# Designing a minibinder against maleylpyruvate isomerase

The surface this binder covers on maleylpyruvate isomerase, from Streptomycetaceae, is built from several helices and their connecting loops, and it mixes hydrophobic side chains with polar and charged ones. The 66-residue binder starts out meeting it mainly through its third helix and the C-terminal loop that follows. All structures and binding outcomes here are computer predictions, not measurements.

Target sequence: MTSPTPPSTSPDPADAPAPADTPDTPDAPDAQETQEAPDAFGLLLGEAMTGAERFGHRQHVRLTWLAVRRHGVDAALGLITDGIRRTAAKAGAPQKFHVTMTRAWVELVAHHLAAHHADAAPDFAEIEEIEEIDGFNEFDGFADRHPDLLDKELLARHYRPATLASEQARTAWVEPDLTPFPWADQLS

Starting binder: MTLEELLKALEEFMEENYPSYDEEEYYEFLEEAKKAENIEELREVFDRVKIHSYIWDPDADFLENQ

This is the structural model for those sequences.
């Protein structure tokens, strides 16, 4: 019953690894603009849009929440960073990509996700009971319990405007210059 | 740079980046910028205008029409 994997493994020497309907020559690693095969970021992006009319801040938080849940915070940071950078470049606006804001949001979502699960380890059954409420979207439950993440002004609590608007923060990680992030206190 | 020159630069920036703002936010920033009385005040407004344009939170236009 299981369809036999075609073990025919003719080497993939040419323009297409399998019967190619499109001219997918290996122009560069991942010359994906002419292909519709989704990468990991694209799959997460599509799922984050499910049920939404526009890709707004809530969808960005959902995208990040998905990435962290499935890949862990370190891999999610890379995936989200590369995906947003490519999206900005493809839109002709590479200067809209912001290193510090991108990382801060990934780490904020990861912190809230870890607190959501690990903080209540002895009581996880009761917390997971909440996540399994009938008809309730799991992200919706997370967002309801972590409303600060839906505040697109959240980073203003941690950075002065001049700091976030600086080219230094846009191109490299800059530490908060107002309230520290909560995980700095978690180490005590 | 003069206050008038900075205000013009801010207005041009916002027009170029219009889809990154919702309509209420857009006009609130413009009103705030026009009320600034000196370079320091206007630069602070411009900094917030720039922050709201960054793609961590891209508007749907990037994704809707490619």
């Amino acid at each position: 019953m299981t369809s036999p994997t075609p073990p025919s493994t003719s080497p993939d020497p040419a323009d297409a690894p399998a019967p190619a309907d499109t001219p997918d020559t290996p122009d560069a690693p991942d010359a994906q603009e002419t292909q519709e095969a989704p990468d990991a970021f694209g799959l997460l992006l599509g799922e984050a849009m499910t049920g939404a009319e526009r890709f707004g801040h809530r969808q960005h938080v959902r995208l990040t929440w998905l990435a962290v849940r499935r890949h862990g915070v370190d891999a999610a940071l890379g995936l989200i960073t590369d995906g947003i950078r490519r999206t900005a470049a493809k839109a002709g606006a590479p200067q809209k990509f912001h290193v510090t804001m991108t990382r801060a949001w990934v780490e904020l979502v990861a912190h809230h996700l870890a607190a959501h699960h690990a903080d209540a380890a002895p009581d996880f059954a009761e917390i997971e009971e909440i996540e399994e409420i009938d008809g309730f979207n799991e992200f919706d439950g997370f967002a309801d319990r972590h409303p600060d993440l839906l505040d697109k002004e959240l980073l203003a609590r941690h950075y002065r405007p001049a700091t976030l608007a600086s080219e230094q923060a846009r191109t490299a990680w800059v530490e908060p210059d107002l309230t520290p992030f909560p995980w700095a206190d978690q180490l005590s | 740079m003069t206050l008038e020159e900075l205000l013009k630069a801010l207005e041009e920036f916002m027009e170029e980046n219009y889809p990154s703002y919702d309509e209420e936010e857009y006009y609130e920033f413009l009103e705030e910028a026009k009320k600034a009385e000196n370079i320091e005040e206007l630069r602070e407004v411009f900094d917030r205008v720039k922050i709201h344009s960054y793609i961590w939170d891209p508007d749907a236009d990037f994704l809707e029409n490619q």

Each variant is made from the baseline, the best design so far, and replaces it only by scoring higher.

## 1. Y54→N / L63→I

In the binder's C-terminal loop, Y54 rests against target K96, H98, M101 and R170, and L63 against target L45 and F55. The variant scores below the baseline. N54 keeps only target H98 and M101, and I63 only target F55, so thinner packing at either site may be responsible.

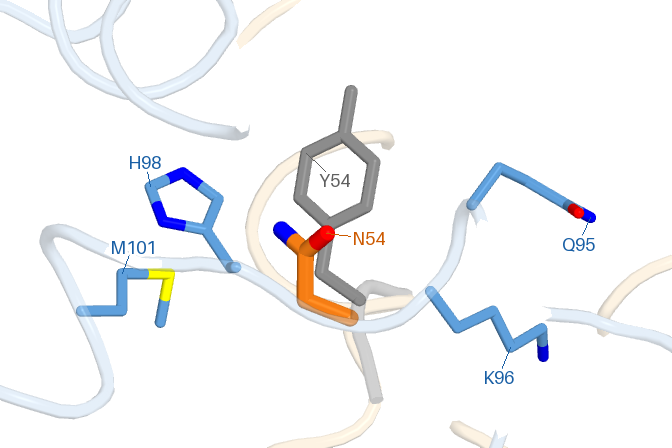
Y54→N near target K96, H98 and M101, with the old binder overlaid on the new pose; the old side chain is gray, the new orange and target residues blue. These views use one predicted model apiece and draw its polar contacts as dashes; the text goes by what most predictions agree on, which may be fewer bonds.

## 2. I51→M / A60→I

I51, in helix 3, sits on target M101, P161, L164 and A165, while loop residue A60 touches target F55. These substitutions are predicted to diminish binding. M51 retains just target M101 and L164, and I60 meets target R54 instead. Either larger side chain may fit its original site poorly.

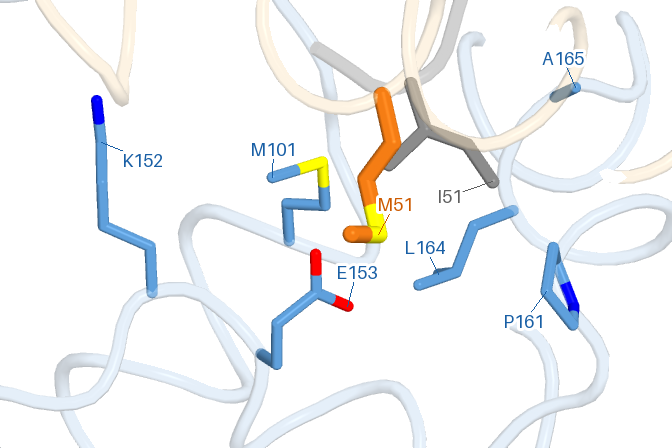
I51→M among target M101, P161, L164 and A165.

## 3. E25→Q / K50→Y / P58→R

E25 in helix 2 grazes target K152, K50 in helix 3 contacts target A165, and the loop backbone at P58 hydrogen-bonds to target H60. The result is a predicted loss. Contacts change little at Q25 and Y50, but R58 lacks the hydrogen bond and lies near target K96, where like charges probably repel. Binder S20 also loses its bond to that lysine.

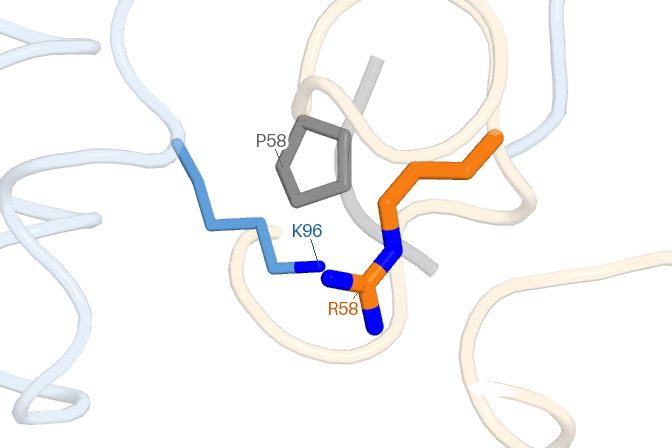
P58→R near target K96, with the old binder overlaid.

## 4. D57→N / A60→S

Loop residues D57 and A60 lie against target H60 and F55, respectively. This pair is predicted to boost binding and becomes the baseline. N57 has no lasting contact and S60 only brushes target F55, so the contacts do not explain the gain.

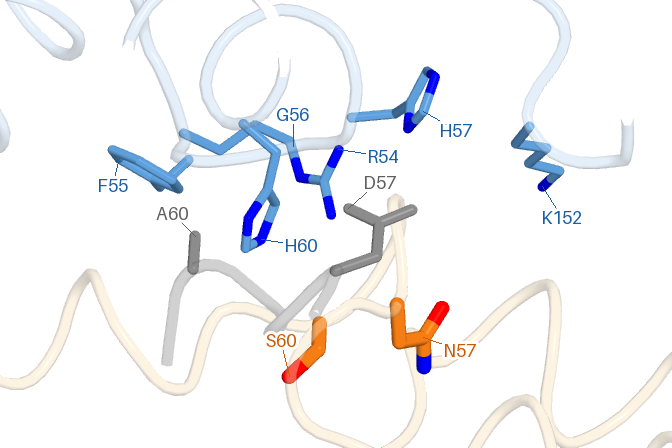
D57→N / A60→S with target R54, F55, H57 and H60.

## 5. E44→Y / I51→V

In helix 3, E44 scarcely reaches target P161, while I51 covers target M101, P161, L164 and A165. The variant scores above the baseline, and both substitutions are kept. Y44 now rests on the proline and V51 holds the other three residues. Sharing this hydrophobic patch between a ring and a compact side chain may improve the fit.

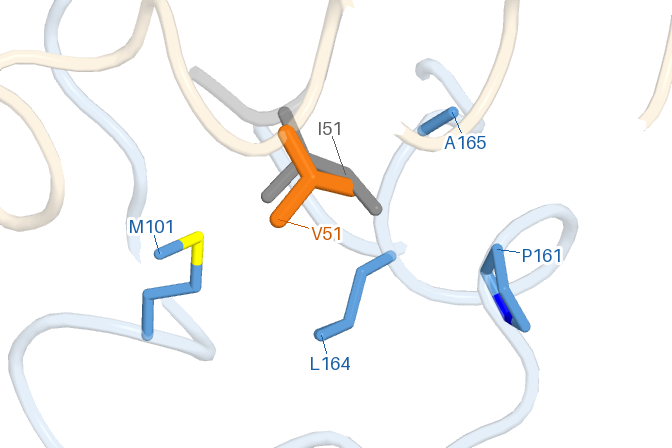
I51→V beside target M101, P161, L164 and A165.

## 6. D47→I / Q66→S

D47 in helix 3 lies along target P161, A162 and A165, and terminal Q66 touches target T87. The pair is predicted to be harmful. I47 keeps only the proline, S66 has no steady partner, and binder Y44 and K50 lose their packing, suggesting a less well seated helix.

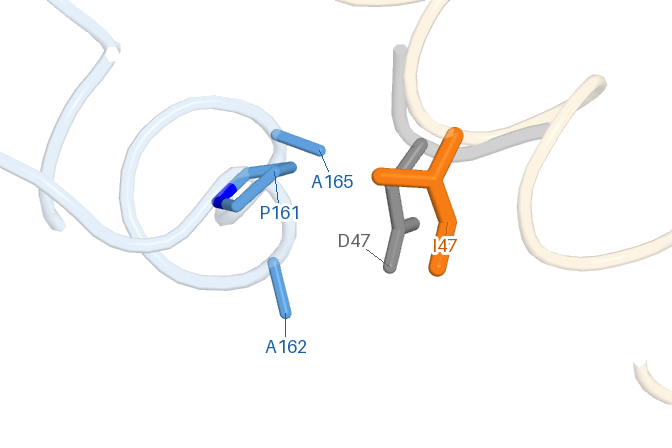
D47→I with target P161, A162 and A165.

## 7. Y54→F / F62→I

In the loop, Y54 contacts target K96, H98, M101 and R170, and F62 contacts target A93 and K96. Predicted binding is essentially unchanged, so the baseline stays. F54 keeps the same partners, suggesting that the hydroxyl is dispensable, while I62 moves to target T87 and A91.

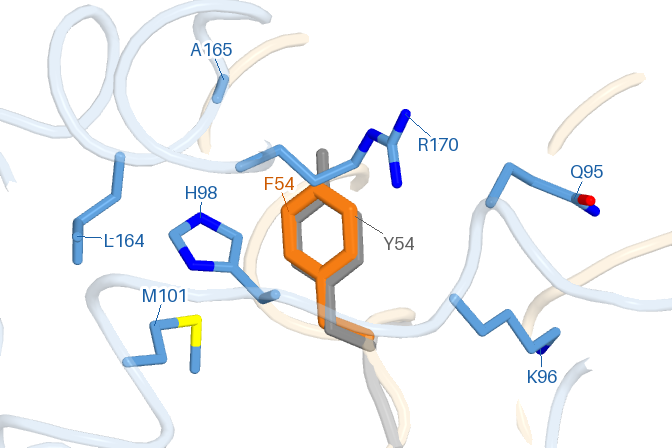
Y54→F among target K96, H98, M101 and R170.

## 8. Y54→F / I55→P / W56→F

Y54 occupies the site just described. I55 touches target I84, A88 and K96 and makes backbone hydrogen bonds to target H60 and K96; W56 lies against target H60, I84 and W105. Together the substitutions give a predicted gain, and all are carried forward.

The pose shifts. F54 keeps its partners, P55 rests on target H60, and F56 bonds to that histidine through its backbone while contacting target T87, A88, A91 and K96. Binder P19 and D22 gain polar links to target R54. Proline may stiffen the loop in a useful shape, though no single substitution can be credited.

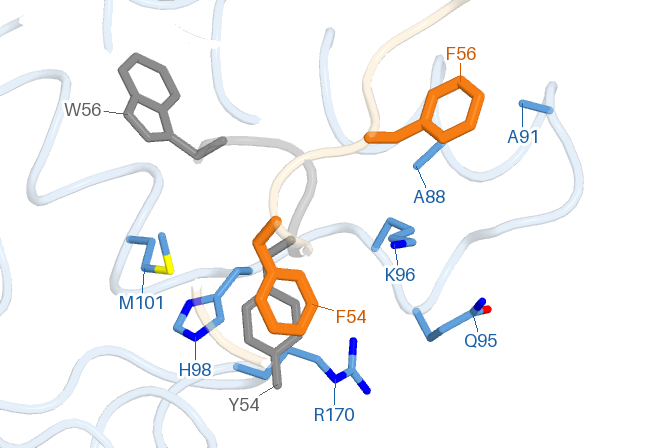
W56→F / Y54→F near target A88, A91, K96 and H98, with the old binder overlaid.

## 9. E23→P / N57→G

E23 in helix 2 has no steady target partner, whereas N57 now touches target F55 and hydrogen-bonds to target H60. This variant scores below the baseline. Neither new residue holds a contact, and binder P55 and F56 lose some packing. Removing the amide or placing proline in a helix could each be costly.

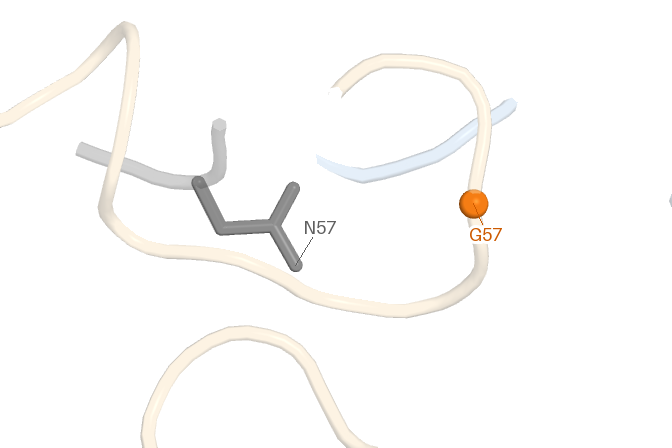
N57→G, with the old binder overlaid on the new pose.

## 10. L63→F

Loop residue L63 nestles against target L45 and M49. Its substitution is predicted to diminish binding. F63 contacts target L45, F55 and T87, but the pose shifts, and binder P19 and D22 release target R54. The bulkier ring seems to gain local packing at the expense of polar contacts elsewhere.

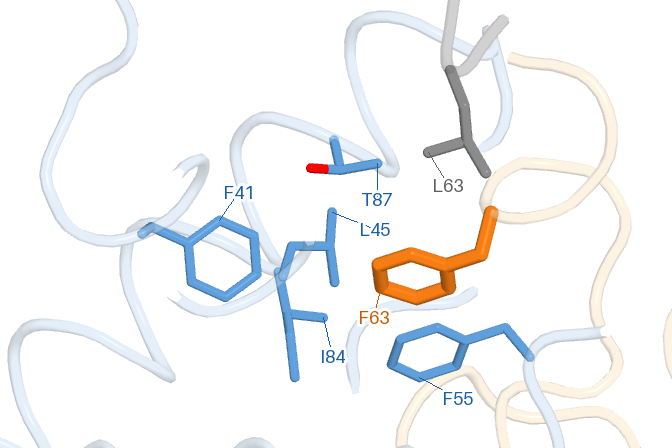
L63→F near target L45, F55 and T87, with the old binder overlaid.

## 11. E25→D / F54→Y / N57→D

E25 forms a salt bridge with target K152, F54 sits at the target H98 site, and N57 bonds to target H60. A predicted loss follows. D25 keeps the bridge and Y54 the packing, but D57 disengages, and in the shifted pose binder R48 and H52 lose contacts with target E153. The missing amide is one plausible cause.

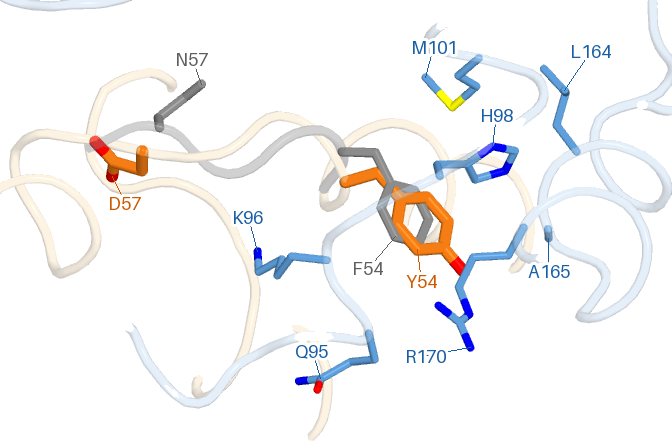
F54→Y / N57→D, with target K96, H98, M101 and R170.

## 12. N17→Q / V51→L

N17 in helix 1 hydrogen-bonds to target K96, and V51 fits against target M101, L164 and A165. The variant scores far below the baseline. Q17 only grazes the lysine. L51 adds target P161, yet the pose moves and contacts with target E153 are lost. Each side chain grows by one carbon, perhaps more than these sites accommodate.

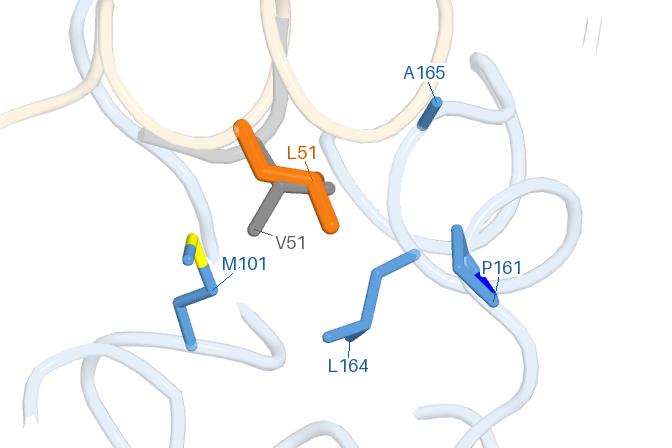
V51→L against target M101, P161, L164 and A165.

## 13. F54→Y / L63→F

F54 lies against target K96, H98, M101 and R170, and L63 against target L45 and M49. The combination is predicted to be harmful. Y54 preserves its contacts, while F63 touches only target T87 in a shifted pose. Because L63→F scores lower alone, the tyrosine need not be at fault.

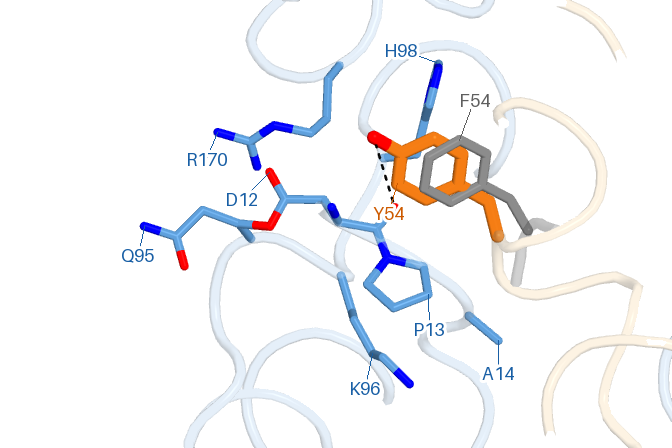
F54→Y near target Q95, K96, H98 and R170.

## 14. R48→A / N57→E

R48 in helix 3 forms a salt bridge with target E153 and leans on target P161; N57 engages target F55 and H60. The predicted loss is large. A48 hardly reaches the proline, E57 touches only target G56, and packing on target K152 thins. Losing a salt bridge and a hydrogen bond together probably contributes.

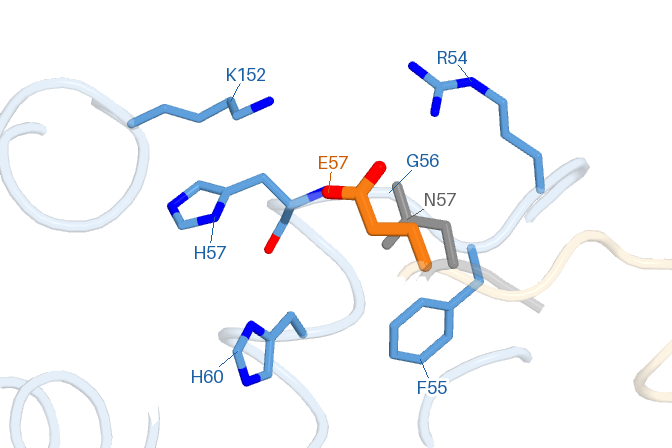
N57→E beside target F55, G56 and H60.

## 15. P58→G

Loop residue P58 rests on target F55. The substitution is predicted to be helpful and joins the baseline. G58 merely brushes target H60, but the pose shifts: binder P55 gains target I84 and K96, and the backbone of binder F56 bonds to target H57. Glycine's flexibility may let its neighbours settle, outweighing the salt bridges lost by binder D22 and R48.

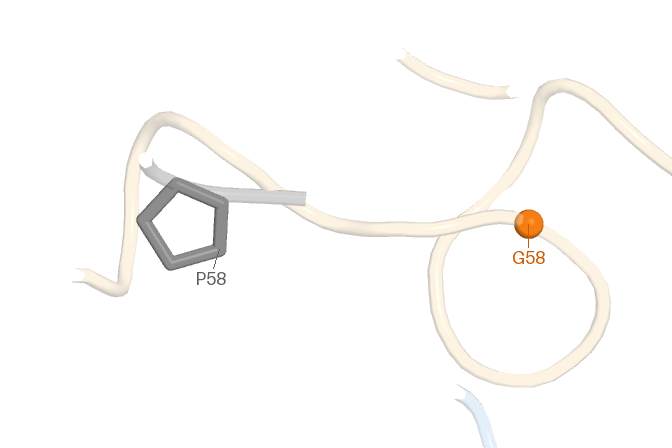
P58→G, with the old binder overlaid on the new pose.

## 16. G58→L / Q66→N

G58 lightly touches target H60, and Q66 lies against target L45 and T87. These substitutions are predicted to diminish binding sharply. L58 reaches target T87, N66 only skims target K90, and in the altered pose binder P55 leaves target I84 and K96. Leucine may disfavor the loop shape that glycine allows, although the shorter terminal residue could also matter.

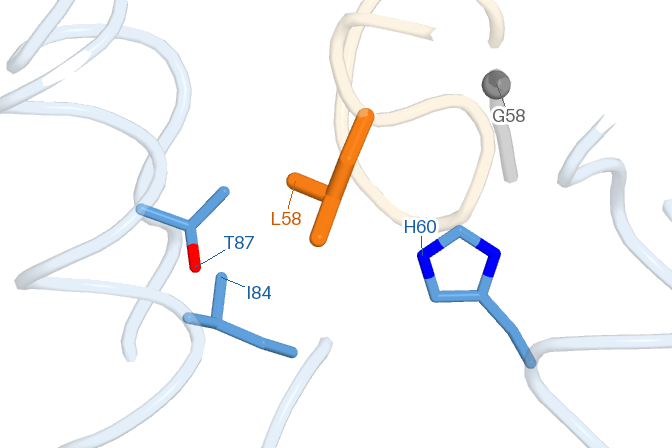
G58→L near target H60, I84 and T87, with the old binder overlaid.

## What this target wants from a binder

Variant 15 is the best design, scoring far above the start with a confidently predicted interface. It carries E44→Y / I51→V / Y54→F / I55→P / W56→F / D57→N / P58→G / A60→S.

Final binder: MTLEELLKALEEFMEENYPSYDEEEYYEFLEEAKKAENIEELRYVFDRVKVHSFPFNGDSDFLENQ

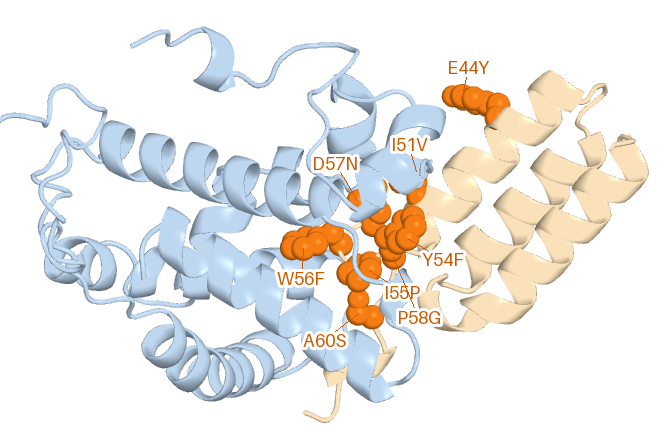
The final complex, with the target pale blue, the binder pale orange and side chains that differ from the start as orange spheres.

On helix 3, the predictions favor compact V51, with Y44, D47 and R48, over the patch formed by target M101, P161, L164 and A165. In the loop they favor hydrophobic anchors: an aromatic ring at 54 beside target H98, P55 and F62 against target I84 and K96, F56 reaching target I80 and W105, and L63 on target F41, L45 and F55. Flexible G58 appears to help seat them.

Polar contacts complete the modelled interface. Binder N17, S20 and S53 hydrogen-bond to target K96, binder E25 pairs with target K152, and the neutral binder residue N57 bonds to target W105 and K152.

The predictions disfavor phenylalanine at binder position 63. Less certainly, since these substitutions come in combinations, they also disfavor methionine or leucine at 51, loss of the ring at 54, glycine or an acid at 57, bulky residues at 58 and shorter ones at 66.